The target is a putative NTP binding protein with a STAS domain, from Gammaproteobacteria: MSGLNIIDKGAGHYLVEGDLTFATIDKQTVKSLSFLTAYKEITLDLGQVRNTDSAGLALMIEWIKYCRAKRTLLRFSNVPKQLLSMARLSGFDQDAHFAVHLG

The starting binder is a nanobody: DVQLVESGGGLVQAGGSLGLSCAASGTLASNYTMGWYRQAPGKQREMVATSSTGRPPNYADSAKGRFTISRDNAKNTVYLQMNSLKPEDTAVYYCNYEYRLSRYLAIQYWGQGTQVTVSS

This is the structural model for those sequences.
Amino acid sequence: MSGLNIIDKGAGHYLVEGDLTFATIDKQTVKSLSFLTAYKEITLDLGQVRNTDSAGLALMIEWIKYCRAKRTLLRFSNVPKQLLSMARLSGFDQDAHFAVHLG
Amino acid sequence: DVQLVESGGGLVQAGGSLGLSCAASGTLASNYTMGWYRQAPGKQREMVATSSTGRPPNYADSAKGRFTISRDNAKNTVYLQMNSLKPEDTAVYYCNYEYRLSRYLAIQYWGQGTQVTVSS
């Protein structure tokens, strides 16, 4: 079973690698949000995410909500098609504050 | 998705010139930013130049006066003309596309990178 790692690449850039799924996202993952306020602008690179599911989408939404509340610009880099497809089907991309619009 | 195709890199002597191009395809926003970033071994990726819809170009200090970014909106293509190249310009040059969805949310894509090597 692949894990989930969020690797600090410096200057507000973080690499998310492994699986972003029900199996890898736990309470600690959901509650550990303080890294998202270390800089005024945060980049989460999703290019090394191998697998994802609806838990991964829910975590993305939590990250978006947290950054908006903290007035941090959140950039998602290399969003997998699987996540974009789920966001579109759920209607998430029509929420003016949380839309994931590409794909 | 957005796909970015870079071209134009290579080996050039100090004082020389190179032109880079990057074509964007796929599902593109009506307003977006494209630009060039570079990364030398062991260094952080840094902005070189960006072109946003309806705004003047933005340049890093290291690029001002030597590099010119331009954009063909009909082809969704951005170009970087690099003149008076120096060995310190040696890096992998990456094309970037960014779309701002809200004040606090953006999505971006990167090209594969093209190597520029400036010999003395």

Residues are numbered sequentially along each chain, without an antibody numbering scheme. Every structure and change in binding described here is a computer prediction, with no measurement behind it.

The site centres on a target strand running from L73 to S77. The binder's third complementarity-determining region, CDR3, lies alongside it, and binder residues Y104, A106 and Q108 form backbone hydrogen bonds with the target's L74, F76 and N78. The starting nanobody is our first working design, and each variant is built on and compared with the working design of the moment.

## Q108→E

What happens if CDR3 gains a negative charge through Q108→E? Predicted affinity rises. The glutamine already rests against the target's S77 and pairs its backbone with F76 and N78. Glutamate keeps all of this, adds a hydrogen bond to S77, and lies against the target's R75, forming a salt bridge. The side chains are similar in size, so the charge pairing is the likely benefit. E108 joins the working design.

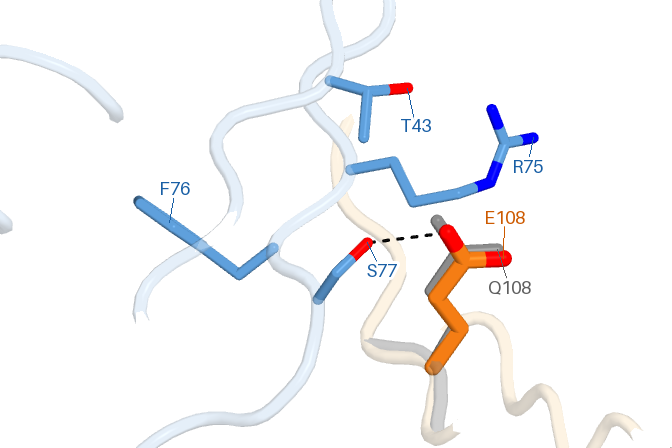
Q108→E, with the old side chain in gray, the new one in orange, and target residues T43, R75, F76 and S77 in blue. Dashes in these pictures mark polar contacts in a single prediction; the text goes by what most predictions agree on, which may be fewer bonds.

## Y99→W

How does a larger aromatic ring fare earlier in CDR3, with Y99→W? The variant scores above the working design. Tyrosine touches the target's H101 and hydrogen bonds to its backbone, whereas tryptophan settles against the target's R88 and D93. Binder residues L101 and I107 also reach the target's F92, and L101 meets D93. The broad indole seems to help the loop engage this patch, and W99 is carried forward.

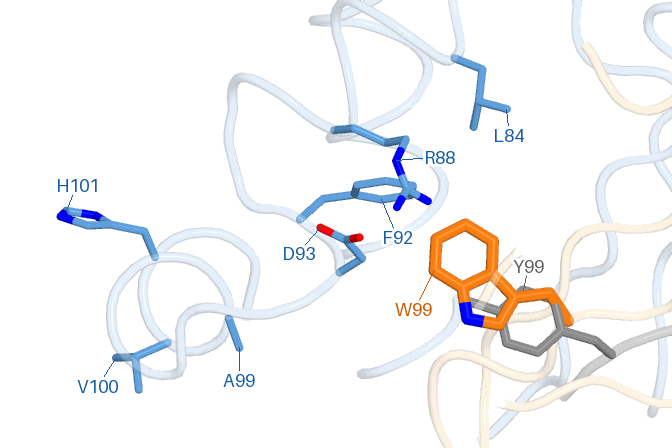
Y99→W among target residues that include R88, F92, D93 and H101.

## A29→P

Does it matter if we put a proline into CDR1 with A29→P? It does: predicted binding is weaker. Neither residue makes lasting contact with the target, although the binder's W99 loses touch with the target's R88. Proline restricts the backbone and might act indirectly, but the contacts do not show how. Alanine stays.

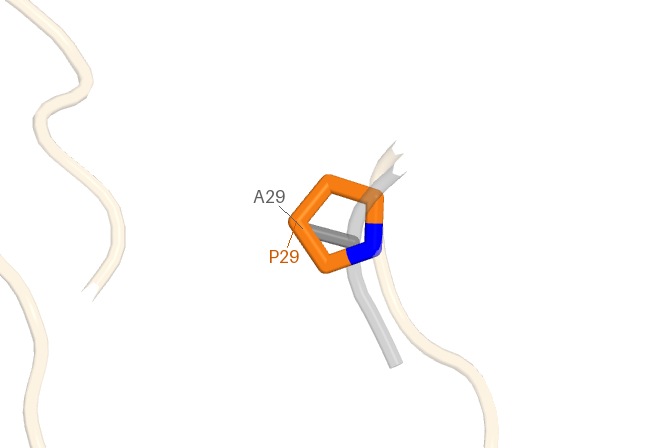
A29→P, with no target residue near enough to draw.

## L105→I

What do you expect from L105→I, which only moves the branch point of a CDR3 side chain? Predicted affinity falls sharply. Leucine nestles against the target's I64, F76 and F92. Isoleucine keeps I64 and picks up L74, but loses both aromatic rings, and contacts shift elsewhere along the loop. Since both residues are hydrophobic, shape probably makes the difference, with branching farther from the backbone fitting better. We keep leucine.

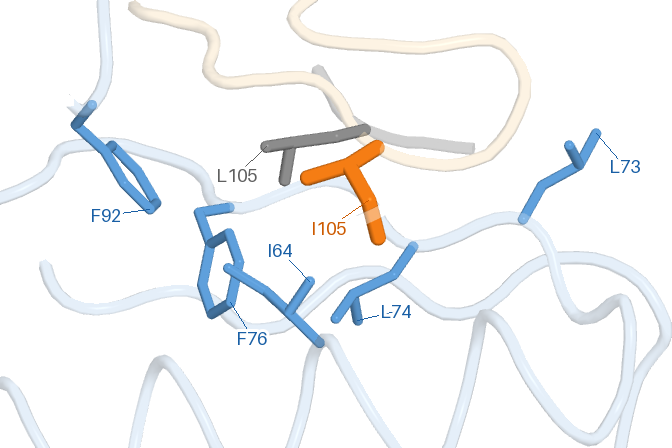
L105→I with target residues I64, L73, L74, F76 and F92.

## R103→L

And if R103→L trades a positive charge in CDR3 for a hydrophobic group? Predicted binding is essentially unchanged. Arginine and leucine each just graze the target's L73, which suggests that this side chain contributes little to the interface. The working design retains R103.

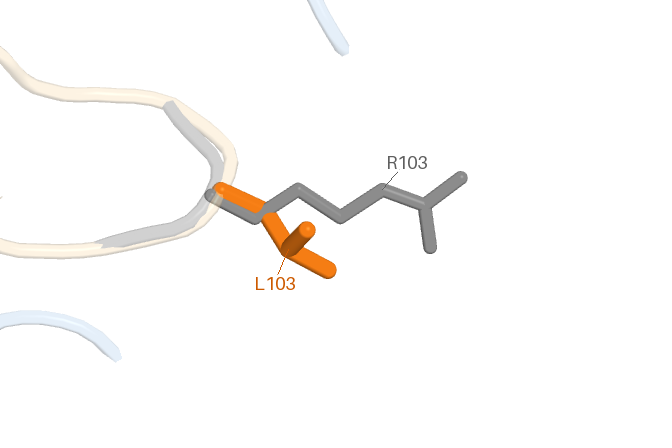
R103→L, with no target residue close enough to appear.

## Y104→F

What comes of removing a hydroxyl from CDR3 with Y104→F? The variant scores about level with the working design. Like tyrosine, phenylalanine lies against the target's R68, R71 and T72 and keeps the backbone hydrogen bond to L74. The hydroxyl appears dispensable, but removing it brings no gain, so Y104 remains.

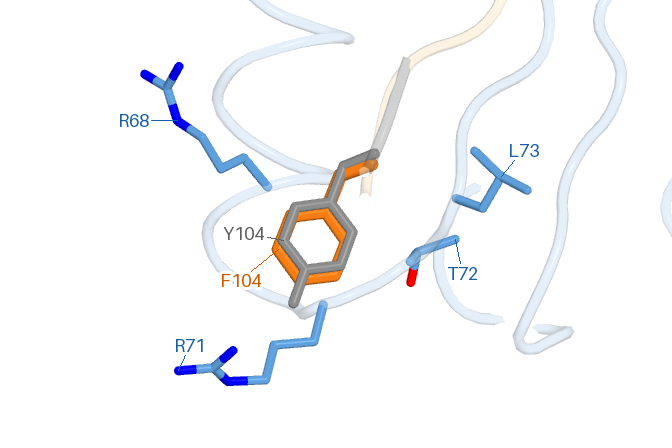
Y104→F beside target residues R68, R71, T72 and L73.

## Y104→E

Suppose the same position becomes acidic: how does Y104→E do? Predicted binding is much weaker. The backbone bond to the target's L74 survives, but the side chain gives up R68, R71 and T72 for L73. Glutamate forms no salt bridge with either of those target arginines. They seem to serve as a surface for a flat ring, so nearby positive charge is no guarantee that an acid will help. The mutation is dropped.

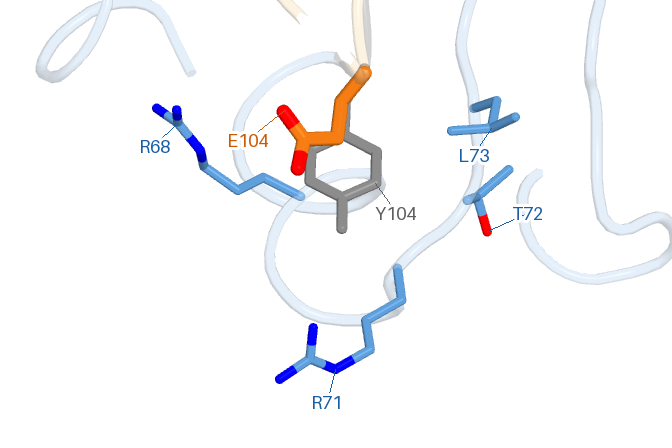
Y104→E with the target's R68, R71, T72 and L73.

## A106→K

What if a small CDR3 residue becomes long and positive, as in A106→K? This variant scores far below the working design. Alanine sits in the middle of the strand pairing, its backbone bonded to the target's L74 and F76. With lysine, the binder cannot be placed reliably, so there are no new contacts to read. Crowding or repulsion from the target's R75 could be responsible. Alanine is retained.

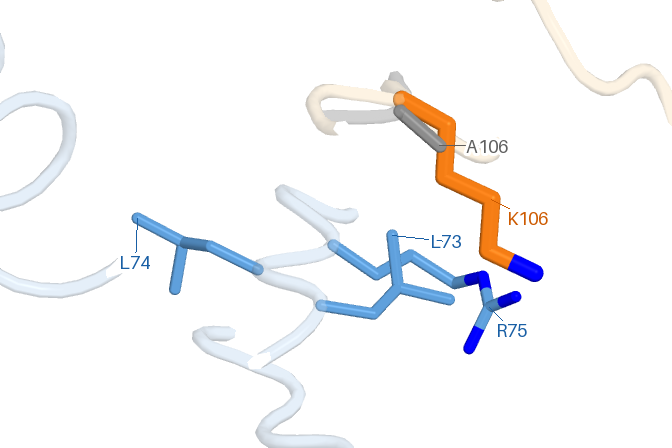
A106→K laid onto the working design's pose, with target residues L73, L74 and R75.

## Y104→N

Back at position 104, how does the neutral, polar choice Y104→N compare with tyrosine? Predicted affinity falls steeply. Asparagine behaves much like glutamate, holding the backbone bond to the target's L74 and touching L73 while losing R68, R71 and T72. Negative charge alone therefore cannot explain both losses. Given that phenylalanine is tolerated, the missing aromatic ring is the likeliest cause, and we keep tyrosine.

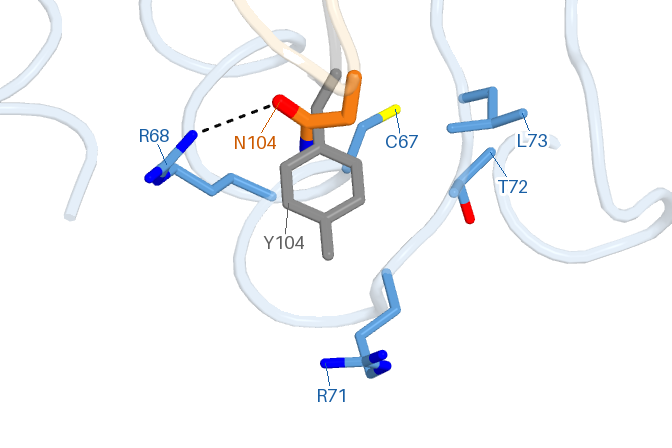
Y104→N near target residues C67, R68, R71, T72 and L73.

## E108→K

What follows from reversing a CDR3 charge with E108→K? Predicted binding is far weaker. Glutamate's salt bridge to the target's R75 and hydrogen bond to S77 disappear, and the binder adopts a different pose. Lysine now touches the target's N5, with backbone bonds to I6 and D8. Repulsion from R75 plausibly disfavors the original arrangement. E108 stays.

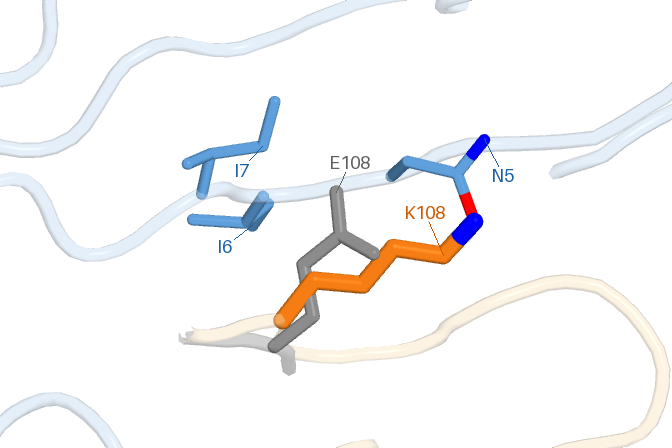
E108→K, with the old binder laid onto the new pose beside target residues N5, I6 and I7.

## E108→L

How about an uncharged, hydrophobic residue there, through E108→L? The variant scores far below the working design. Leucine still lies against the target's R75 and S77 and preserves the backbone bonds to F76 and N78, but it cannot make the salt bridge or the side-chain hydrogen bond. Some contacts elsewhere also go, including that of binder D1 with target K81. Filling the space is apparently not enough, so glutamate remains.

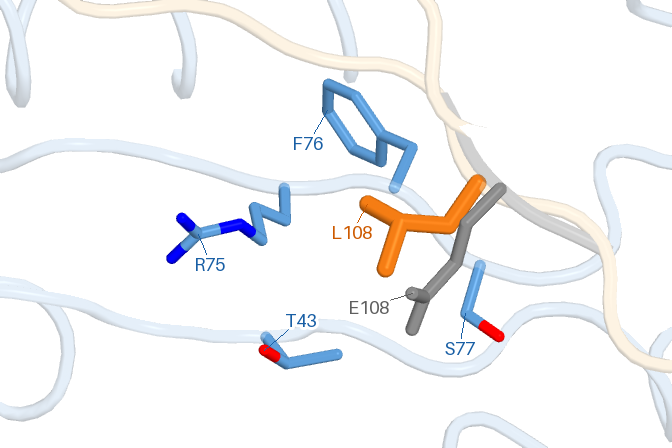
E108→L alongside target residues T43, R75, F76 and S77.

## W99→M

What is the effect of W99→M, which puts a flexible chain in place of the CDR3 indole? Predicted affinity falls. Methionine leaves the target's R88 and D93 for H101, the partner of the original tyrosine. Binder residues L101 and I107 both lose the target's F92, and L101 loses D93 too. This supports the idea that tryptophan helps position its neighbours, and it stays in the working design.

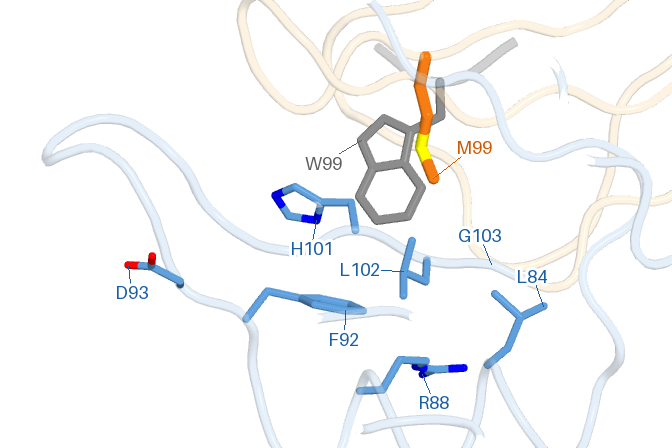
W99→M with target residues including L84, R88, F92, D93 and H101.

## L101→V

Where does shortening a CDR3 side chain with L101→V take us? Predicted binding is stronger. Leucine touches the target's F92 and D93, while valine keeps only D93. Farther along the binder, however, A106 gains contact with the target's R75, and I107 with the target's F76 and V79. The smaller residue may let the rest of the loop sit more snugly, outweighing the local loss. V101 joins E108 and W99 in the working design.

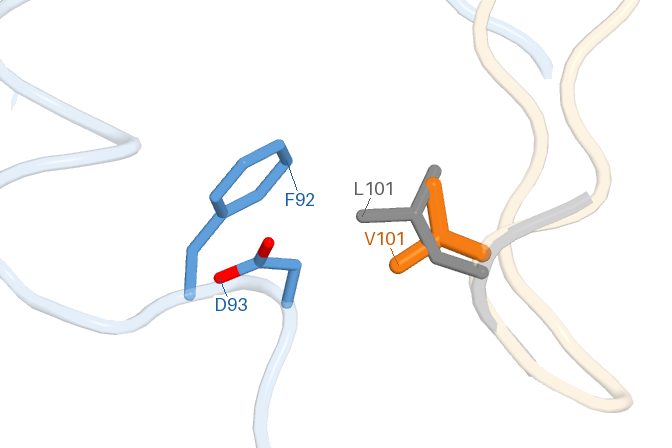
L101→V next to target residues F92 and D93.

## W99→Y

With V101 in place, what does the reversion W99→Y do? It scores below the working design. Tryptophan now spans the target's R88, F92 and D93, whereas tyrosine merely brushes H101. Binder V101 also loses target D93, and binder L105 loses target F92. An aromatic ring alone does not seem sufficient here, and the larger surface of the indole probably matters. We keep W99.

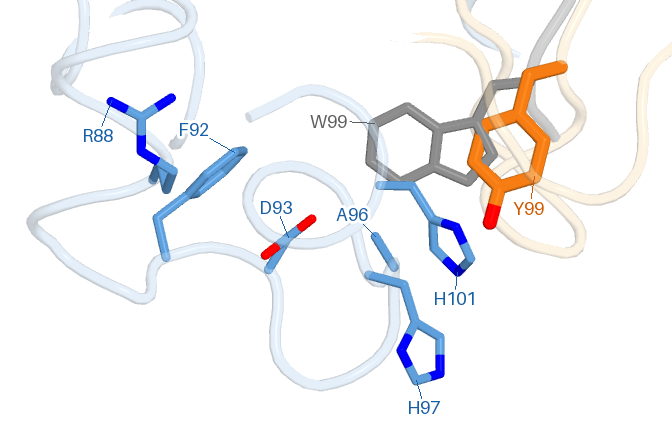
W99→Y with target residues including R88, F92, D93 and H101.

## A29→P with V101

How does the CDR1 mutation A29→P fare in this updated design? Predicted affinity falls again. Position 29 has no stable target contact before or after, and binder W99 once more parts from target R88. The effect holds in both backgrounds, though nothing at position 29's own contacts explains it. Alanine remains.

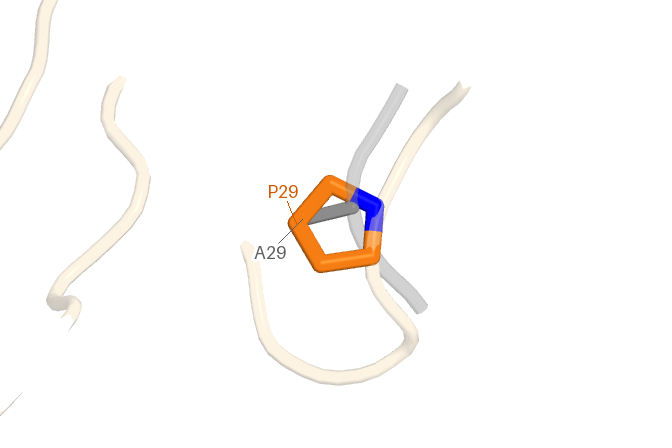
A29→P in the design carrying V101, with no target residue near enough to show.

## E108→D

What if E108→D keeps the CDR3 acid but shortens it by one carbon? Predicted affinity holds roughly steady. Aspartate reproduces the salt bridge to the target's R75, the hydrogen bond to S77 and the backbone pairing. Binder I107 loses target F76 and V79, without evident net cost. Charge seems to count for more than exact length at position 108. The working design keeps glutamate.

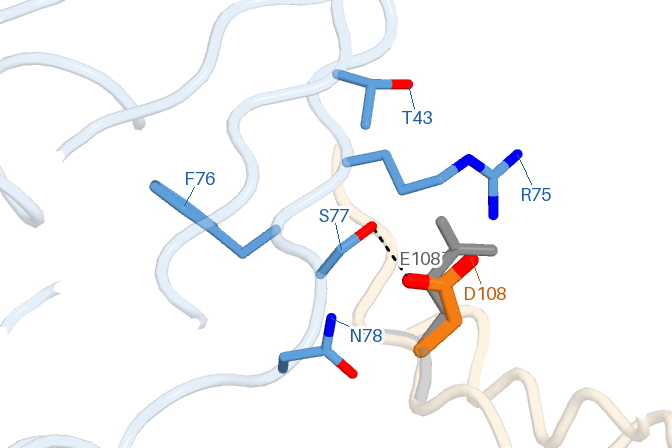
E108→D with target residues T43, R75, F76, S77 and N78.

## A106→R

What would you predict for A106→R, which brings a guanidinium group into CDR3? Predicted binding is much weaker. Alanine bonds through its backbone to the target's L74 and F76 and now also touches R75, but the arginine variant has no dependable bound arrangement. Both lysine and arginine are long and positive, so we cannot separate the effect of size from that of charge. A106 stays.

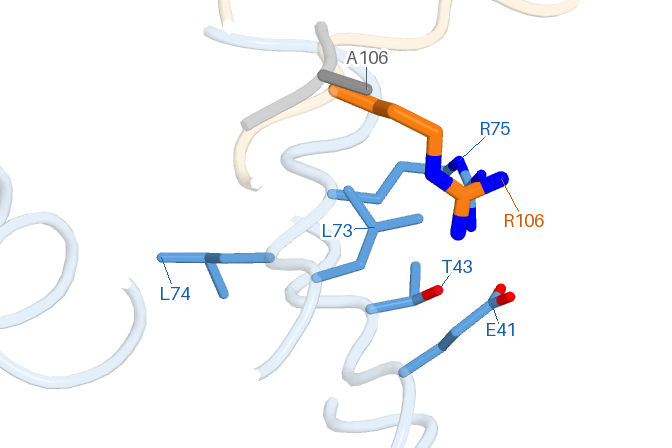
A106→R laid onto the working design's pose, with target residues E41, T43, L73, L74 and R75.

## I107→K

How does CDR3 respond when I107→K swaps a hydrophobic residue for a charged one? Predicted affinity falls a long way. Isoleucine sits against the target's F76, V79 and F92, all nonpolar. The lysine variant yields no trustworthy pose, so we can only infer that burying a charge among these residues is costly. Isoleucine is kept.

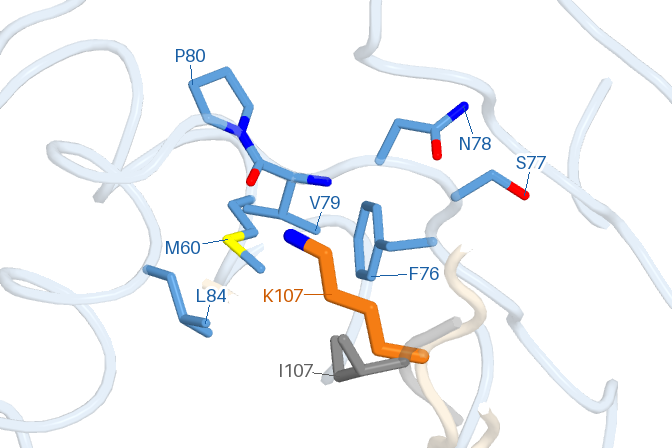
I107→K laid onto the working design's pose, with target residues including M60, F76, V79 and L84.

## The resulting design and what the target favors

The best design overall carries Y99→W + L101→V + Q108→E. Its predicted binding is far stronger than that of the starting nanobody, and its interface is modelled with confidence.

Its sequence is: DVQLVESGGGLVQAGGSLGLSCAASGTLASNYTMGWYRQAPGKQREMVATSSTGRPPNYADSAKGRFTISRDNAKNTVYLQMNSLKPEDTAVYYCNYEWRVSRYLAIEYWGQGTQVTVSS

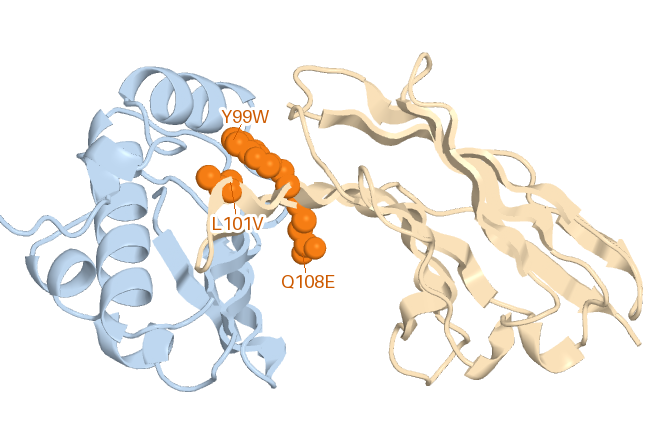
The whole final complex, with the target in pale blue, the binder in pale orange, and the side chains that differ from the start as orange spheres.

The predictions favor a CDR3 that pairs its backbone with the target strand through binder positions 104, 106 and 108. Position 104 does best with an aromatic ring, tyrosine or phenylalanine, against the target's R68, R71 and T72. Position 106 suits alanine, and position 108 favors an acid, glutamate or aspartate, to engage the target's R75 and S77.

Between these, leucine at binder position 105 and isoleucine at 107 cover the target's hydrophobic I64, F76, V79 and F92. Tryptophan at binder position 99 extends the interface over the target's R88, F92 and D93. Valine is preferred to leucine at binder position 101, while 103 accepts either arginine or leucine.

The predictions argue against long positive side chains at binder positions 106 to 108, losing the acid at 108, and replacing the ring at 104 with a small polar or acidic group. They also disfavor isoleucine at 105, methionine or tyrosine at 99, and proline at 29.